# Mutating a helical minibinder against an Aquabacterium Ni/Fe hydrogenase

The binder covered a surface of the Aquabacterium Ni/Fe hydrogenase formed by two helical segments and the loops near them, where exposed leucines lay among charged and polar side chains. The binder itself was a 65-residue minibinder that presented two helices to this surface.

Target sequence: MSLWDQPPDRAPLLVIAIGNPARGDDGIGPALADRLQAWLASQPSTLSDQIEVLTTMQLSAEDVLDLTDRTHVLVIDAQATPSPHPAWTAVTAAPEGPAWTSHHLTPAHLLSLHARLLQAPPPPCTVLSVPGSDFTLGAPLSEAARLQVDLAWRALQAWLAPQLAHPANTALSP

Starting binder sequence: MSEREEERLELAYRVWEVLLEMEMRDLFEKVEEIGGDEEELEEMFREFAEDFEERLDRILERLER

This is the structural model for those sequences.
Amino acid sequence: MSLWDQPPDRAPLLVIAIGNPARGDDGIGPALADRLQAWLASQPSTLSDQIEVLTTMQLSAEDVLDLTDRTHVLVIDAQATPSPHPAWTAVTAAPEGPAWTSHHLTPAHLLSLHARLLQAPPPPCTVLSVPGSDFTLGAPLSEAARLQVDLAWRALQAWLAPQLAHPANTALSP
Amino acid sequence: MSEREEERLELAYRVWEVLLEMEMRDLFEKVEEIGGDEEELEEMFREFAEDFEERLDRILERLER
């Protein structure tokens, strides 16, 4: 049961999974999106309506249109740097400067663009970085990446639970 | 048209304006780097025009979300 008197206009949590499933461990993001979507399909609509899941190969300026009316944005991305486990990073808008192209933005640049266009603070944003090791074109997920996806999925479920139980993205009121 | 639809349409227009500004800046920087090779300039302008058509389509798709 939702704690709200009426459903929000948009899902308050947006999850953007970044990755190319054709390039080995760059398929980590899409794999986690698939798990999240399957899990949401098994949930009541009062819960599943709180989360929207999008998959893209890269962030671009057009993605600002998906950021409006969110209480939180979660970005899931594979990390090529070795690490024993997935990591969580809070992201703030980048200072304006030389960006990549408008076709390829970092989460920080996307938040900066949102803030510029709306002249208001962007939604809070967190990146879940999941270690990959083999990004060969045509390769499946490596065995190590499959383990990292399992770890990330458990971490994601744990991260989601308090957010879905509270109407604001906080553990306690005042 | 609802207030919400108007806000989304206005945001889409602002995104289009920013994309145009960014792409024009990138285009001028590339023109300076090429240094007047007509063949490279023609190819670059053609790619530029095709890219803007594709981006408009992506913006329109997002308005349906």
């Amino acid at each position: 049961m939702s704690l709200w008197d009426q459903p929000p206009d948009r899902a308050p949590l947006l999850v953007i999974a970044i990755g190319n499933p054709a390039r080995g461990d760059d398929g980590i993001g899409p794999a986690l999106a698939d798990r999240l979507q399957a899990w949401l399909a098994s949930q009541p609509s009062t819960l599943s309506d709180q989360i929207e899941v999008l998959t893209t190969m890269q962030l671009s300026a057009e993605d600002v249109l998906d950021l409006t009316d969110r209480t939180h944005v979660l970005v899931i991305d594979a990390q090529a740097t070795p690490s024993p486990h997935p990591a969580w990073t809070a992201v703030t808008a980048a200072p304006e400067g030389p960006a990549w192209t408008s076709h390829h933005l970092t989460p920080a640049h996307l938040l900066s663009l949102h803030a510029r266009l709306l002249q208001a603070p962007p939604p809070p944003c967190t990146v879940l970085s999941v270690p990959g090791s083999d990004f060969t074109l045509g390769a499946p997920l490596s065995e190590a990446a499959r383990l990292q996806v399992d770890l990330a999925w458990r971490a994601l479920q744990a991260w989601l639970a308090p957010q879905l139980a509270h109407p604001a993205n906080t553990a306690l009121s005042p | 048209m609802s207030e919400r639809e108007e806000e989304r349409l206005e945001l889409a227009y602002r995104v289009w304006e920013v994309l145009l500004e960014m792409e024009m800046r990138d285009l001028f920087e590339k023109v300076e780097e090429i240094g007047g090779d007509e063949e490279e300039l023609e190819e670059m302008f053609r790619e530029f025009a095709e890219d803007f058509e594709e981006r408009l389509d992506r913006i329109l798709e997002r308005l349906e979300r």

In the starting model, the binder's first helix ran from target Asp9 and Arg10, across target Leu65, Leu117 and Ala61, to the loop carrying target Ser102. Its second helix faced target His103, Glu62, Asp63 and Leu65, and its tail lay beside target Asp66.

None of these binders was made or assayed, so all structures and binding effects are predictions. Each variant was built on and compared with the current lead, initially the starting design.

## R62K

Binder Arg62, near the end of the second helix, formed salt bridges with target Asp63 and Asp66, touched target Leu65 and hydrogen-bonded to the backbone of target Glu62. Mutation to lysine gave a predicted gain, and the variant became the current lead. Lys62 kept the salt bridges and lay against target Glu62, Leu65 and Asp66, without the backbone bond. Lysine may fit this acidic patch more comfortably, although the contacts did not make the reason clear.

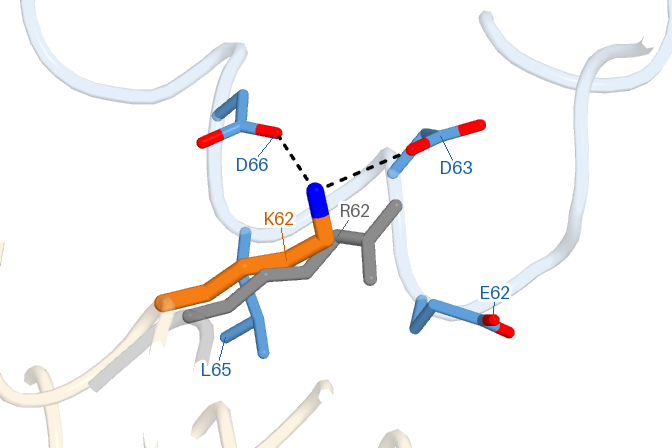
R62K beside target Glu62, Asp63, Leu65 and Asp66, with the old side chain in gray, the new one in orange and target residues in blue. Only one of the repeated predictions is pictured each time, with dashes for its possible hydrogen bonds; the text follows the consensus of the predictions, so the two can differ.

## D51L and I59A

On the second helix, binder Asp51 hydrogen-bonded to target His103, and binder Ile59 rested against target Leu65. The variant was predicted to bind worse and was set aside. Leu51 found no lasting partner, Ala59 only grazed target Glu62 and Leu65, and binder Glu23 lost a hydrogen bond to target His103. Either the thinner cover over the leucine or the missing bonds to the histidine could have been responsible.

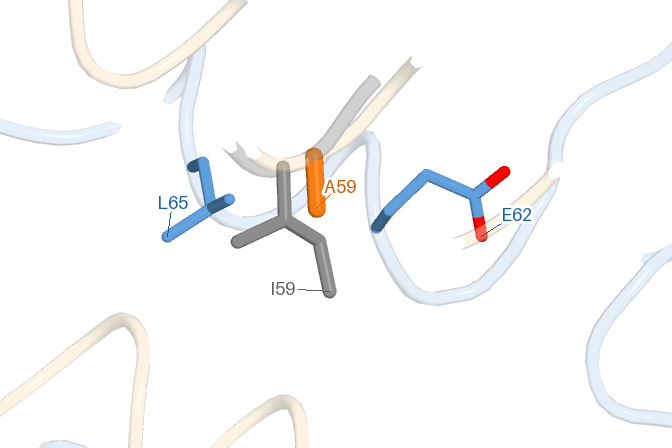
I59A with target Glu62 and Leu65.

## R4Q and R58L

Binder Arg4, early in the first helix, formed salt bridges with target Asp9 and Asp69, while binder Arg58, in the second, paired with target Glu62. Predicted binding was essentially unchanged, and the current lead stayed. Gln4 hydrogen-bonded to target Asp9, and Leu58 remained against target Glu62. The lost salt bridges may have contributed little, as is common for exposed ion pairs, or the new contacts may have compensated.

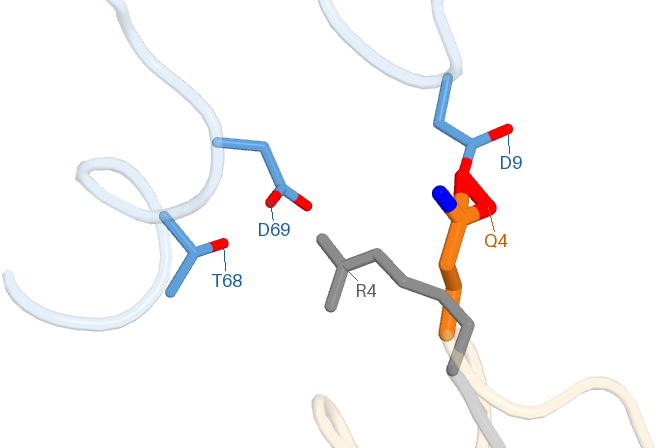
R4Q with target Asp9, Thr68 and Asp69.

## A12G

The methyl group of binder Ala12, in the first helix, touched target Leu65. Removing it made no appreciable difference to predicted binding, and the mutation was not retained. Gly12 scarcely reached the leucine, but binder Leu63 came into contact with it, possibly making up the difference.

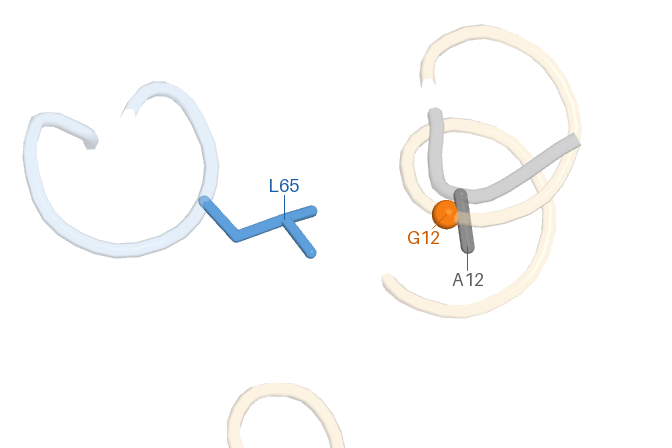
A12G with target Leu65.

## R8Q and R55H

Binder Arg8, in the first helix, hydrogen-bonded to target Thr68 and sat near the like charge of target Arg10. Binder Arg55, in the second, formed a salt bridge with target Glu62 and hydrogen bonds with target Ser102 and His103. The variant was predicted to bind better, and both mutations were carried forward.

Gln8 kept the bond to target Thr68 and added one to the backbone of target Leu65, while His55 hydrogen-bonded to target Glu62. Hydrogen bonds to target Ser102 and His103 were lost, but binder Val15 and Val18 gained contact with target Ala61 and Trp100, respectively. Relief of charge repulsion and the new backbone bond plausibly helped, although neither mutation was examined alone.

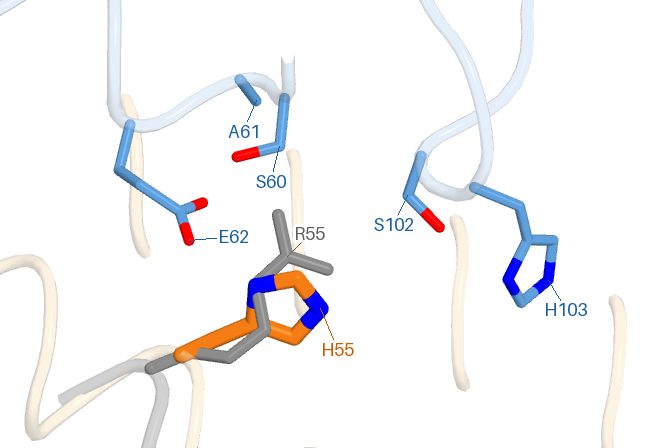
R55H with target Ser60, Ala61, Glu62, Ser102 and His103.

## Q8Y and K62W

Aromatic residues replaced binder Gln8, which hydrogen-bonded to target Leu65 and Thr68, and binder Lys62, which paired with target Asp63 and Asp66. The result was a large predicted loss, and neither mutation was kept. The binder shifted on the target, and Tyr8 merely brushed target Arg10. Trp62 touched target Leu65 and hydrogen-bonded to target Asp66, but could form no salt bridges. Binder Leu11 also lost contact with target Val64 and Leu117, suggesting that the bulky rings both removed polar anchors and disturbed the hydrophobic fit.

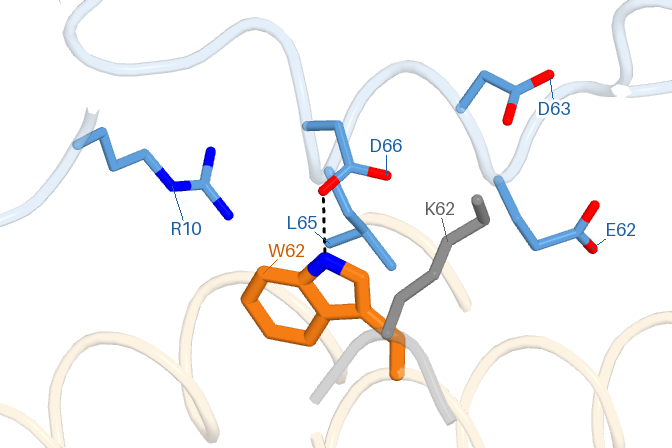
K62W with target Arg10, Glu62, Asp63, Leu65 and Asp66.

## E23L and D57R

Binder Glu23, late in the first helix, now made only glancing contact with target His103, and binder Asp57, in the second, had no stable target partner. This pair of mutations produced a predicted gain and entered the current lead. Leu23 lay just within reach of target Ser102, and Arg57 stayed off the interface, so direct contacts did not explain the gain. Removing negative charge may have favored approach to an acidic surface, and the new residues may also have stabilized the helices.

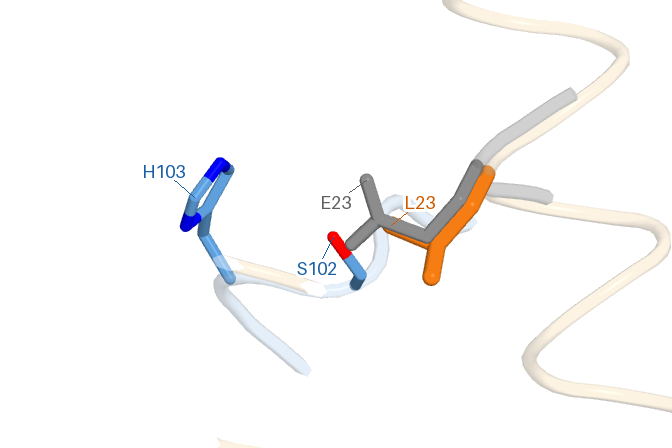
E23L with target Ser102 and His103.

## R4E and R14V

Binder Arg4 lay against target Asp9 and Arg10 and paired with target Asp69. Farther along the first helix, binder Arg14 touched target Leu117 and hydrogen-bonded to its backbone. A predicted loss followed, and the current lead stood. Glu4 placed a negative charge beside target Asp9, Val14 kept the leucine contact without the hydrogen bond, and binder Val18 lost touch with target Leu113. Charge repulsion was a likely contributor, though valine's shorter reach and lower helix propensity could also have mattered.

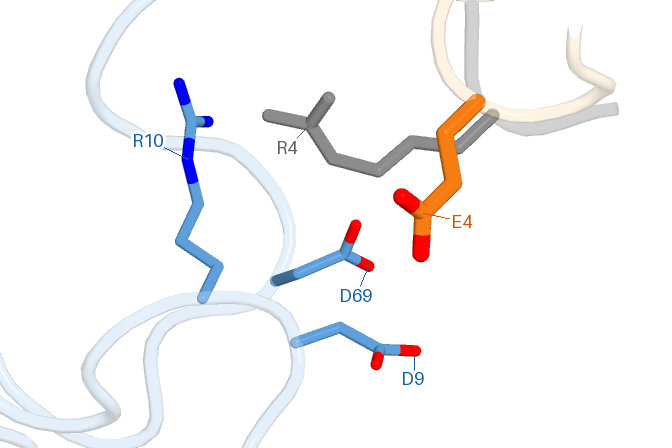
R4E with target Asp9, Arg10 and Asp69.

## K62V and R65K

Binder Lys62 bridged target Asp63 and Asp66, while the binder's terminal Arg65 paired with target Glu52 and Asp66 and touched target Leu54. The variant was predicted to bind far worse and was dropped. Lys65 preserved the terminal salt bridges but not the leucine contact, and Val62 reached only target Leu65. Binder Gln8 also lost its hydrogen bonds. Removal of the charge at binder position 62 seemed the likeliest cause, but its effect was not isolated.

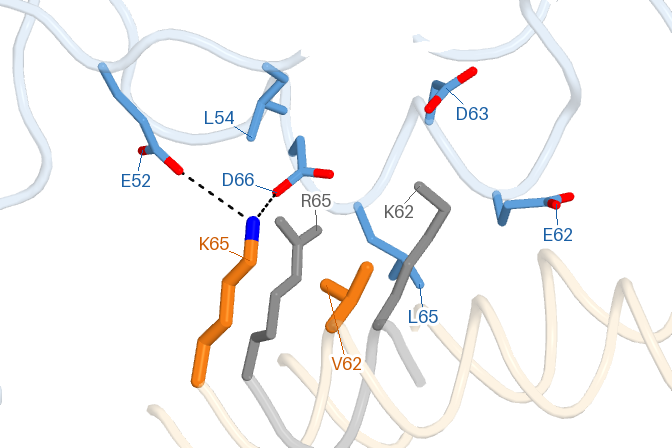
K62V and R65K with target Glu52, Leu54, Glu62, Asp63, Leu65 and Asp66.

## L23I and K62L

Binder Leu23 only skimmed target Ser102, whereas binder Lys62 combined its salt bridges with close contact to target Glu62, Asp63 and Leu65. Replacing both led to a predicted loss, leaving the current lead in place. Ile23 had no persistent contact. Leu62 fitted against target Glu62, Leu65 and Asp66 without any charge pairing, which suggested that nonpolar contact could not substitute for the lysine's amino group.

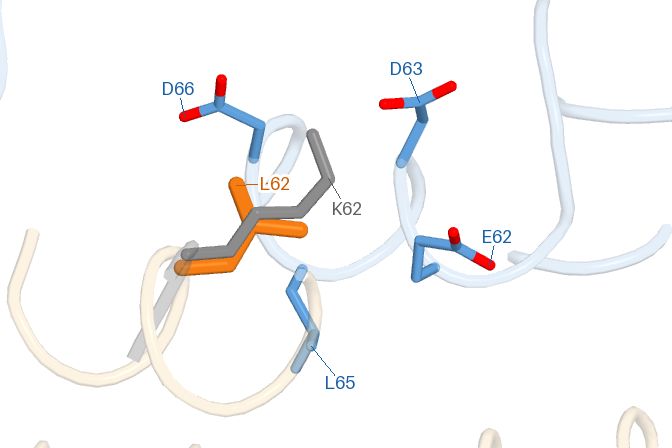
K62L with target Glu62, Asp63, Leu65 and Asp66.

## V15Y and R65Y

Binder Val15, midway along the first helix, sat against target Ala61 and Glu62, and binder Arg65 engaged target Glu52, Leu54 and Asp66. With tyrosine at both positions, the predicted loss was large, and the variant was discarded. The binder could not be placed reliably on the target, so no new contacts could be assigned. A tyrosine may have been too large for the valine's central site, and the loss of the terminal charge may have added to the cost.

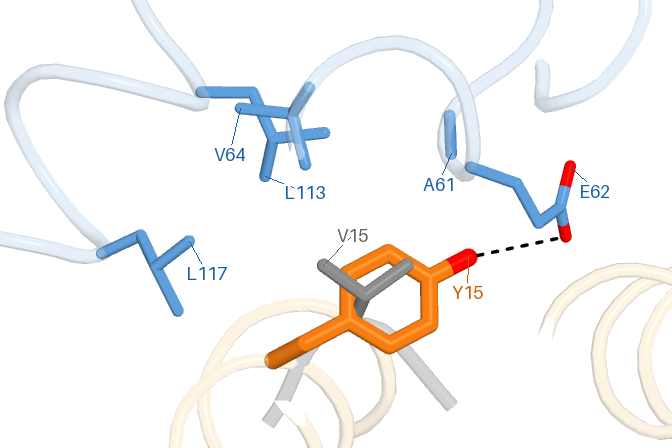
V15Y with target Ala61, Glu62, Val64, Leu113 and Leu117.

## V15A

This mutation shortened binder Val15, the neighbor of target Ala61 and Glu62. The variant was predicted to bind worse and was not adopted. Ala15 made only faint contact with target Ala61, Glu62, Val64 and Leu117, and binder Ile59 came away from target Leu65. Alanine probably left the site underfilled.

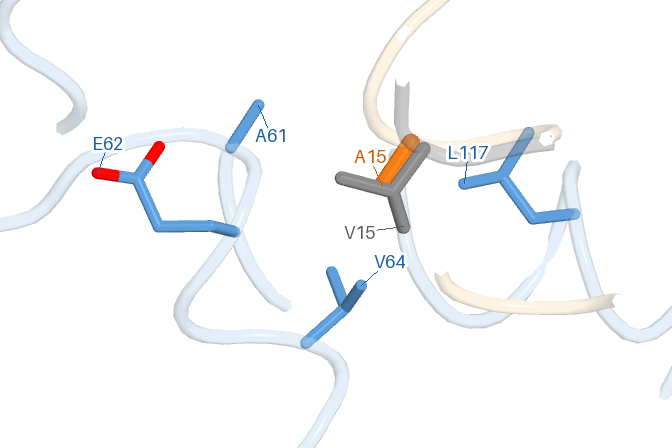
V15A with target Ala61, Glu62, Val64 and Leu117.

## R4F and W16T

Binder Arg4 paired with target Asp69 and touched target Asp9 and the similarly charged Arg10. Binder Trp16, also in the first helix, made no sustained target contact. Together the mutations yielded a predicted gain, and the variant became the current lead. Phe4 lay across target Asp9, Arg10 and Asp69, while Thr16 remained out of contact. A neutral ring may cover this mixed-charge patch without repulsion, offering more surface than glutamine had, but an indirect contribution from W16T could not be excluded.

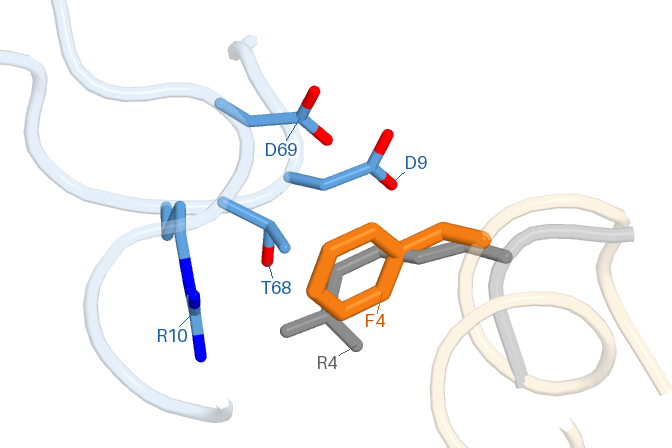
R4F with target Asp9, Arg10, Thr68 and Asp69.

## D26E

Binder Asp26, late in the first helix, had no regular partner on the target. Lengthening it to glutamate left predicted binding about level, and the current lead was retained. Glu26 formed hydrogen bonds with the side chain and backbone of target Ser102. At the interface edge, these may only have repaid the cost of displacing water and ordering a flexible side chain.

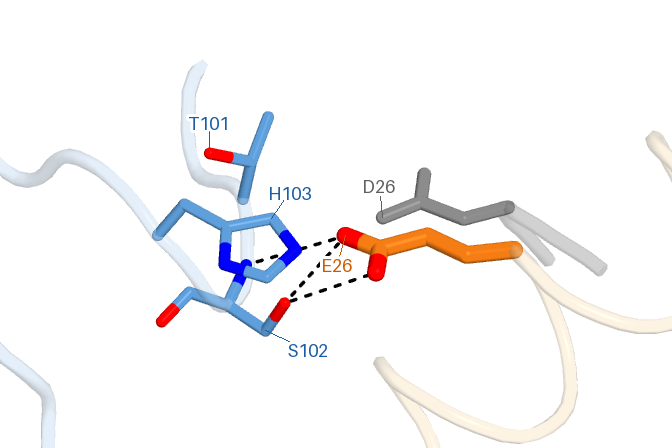
D26E with target Thr101, Ser102 and His103.

## R14K

In the current lead, binder Arg14 leaned on target Leu117. The lysine variant was predicted to bind about as well and was not taken forward. Lys14 kept that contact and hydrogen-bonded to the leucine's backbone, suggesting that either long, basic side chain could serve here.

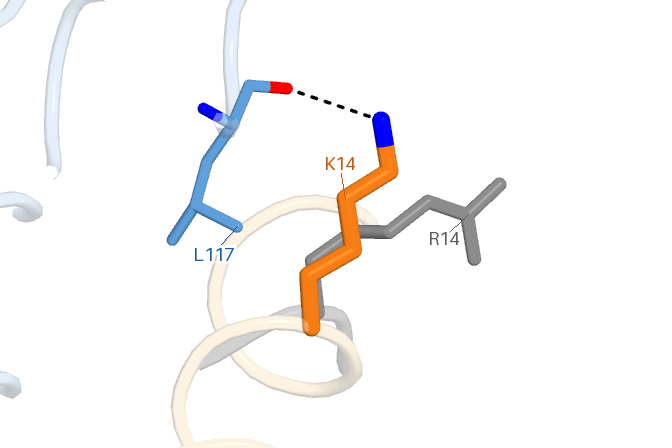
R14K with target Leu117.

## Q8I and R65Q

Binder Gln8 hydrogen-bonded to target Thr68 and the backbone of target Leu65, and binder Arg65 formed a salt bridge with target Asp66. Mutating both brought a predicted loss, so neither change was kept. Ile8 was only loosely in touch with target Arg10, Leu65 and Thr68, as was Gln65 with target Glu52 and Asp66. The missing hydrogen bonds, the missing salt bridge or both probably accounted for the result.

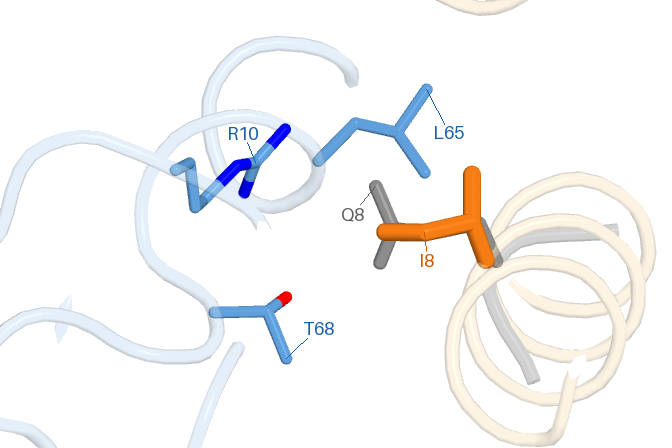
Q8I with target Arg10, Leu65 and Thr68.

## The final design

The best design carried R4F, R8Q, W16T, E23L, R55H, D57R and R62K. It was predicted to bind far better than the starting design, and its interface was modelled with confidence.

Final binder sequence: MSEFEEEQLELAYRVTEVLLEMLMRDLFEKVEEIGGDEEELEEMFREFAEDFEEHLRRILEKLER

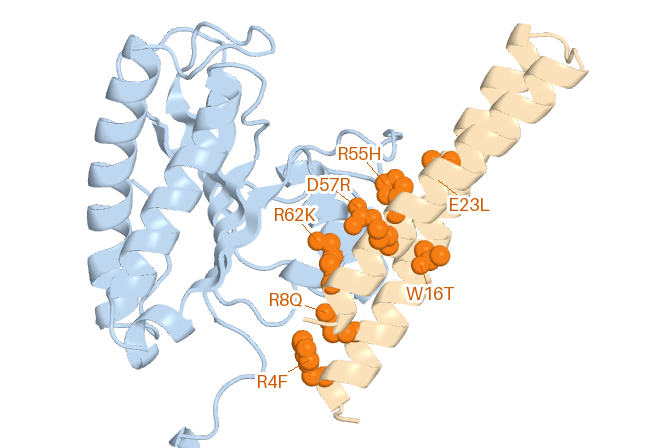
The final complex, with the target in pale blue, the binder in pale orange and the side chains that differ from the start as orange spheres.

## What the predictions favored on this target

The favored interface had a hydrophobic center. Binder Leu11, Ala12, Val15, Val18, Leu19 and Ile59 together covered target Ala61, Val64, Leu65, Leu113, Leu117 and Leu118, while binder Met22 reached target Trp100. Binder position 15 appeared to need a medium-sized nonpolar side chain, since valine outperformed alanine and a variant containing tyrosine fared much worse.

Along the target's acidic edge, the predictions favored lysine at binder position 62, facing target Asp63 and Asp66, and probably a positive residue at binder position 65. Binder His55 and Arg58 engaged target Glu62, although the arginine's charge seemed dispensable. Near target Arg10, the favored variants carried neutral residues: an aromatic ring at binder position 4 and a hydrogen-bonding glutamine at position 8. Most of these preferences were inferred from paired mutations.

The changes to avoid, judging from the variants with predicted losses, were uncharged residues at binder positions 62 and 65, an acid at position 4, hydrophobic residues at position 8, a much smaller or larger side chain at position 15, and possibly shorter ones at positions 14 and 59. Adding hydrogen bonds to target Ser102 at the rim brought no predicted benefit.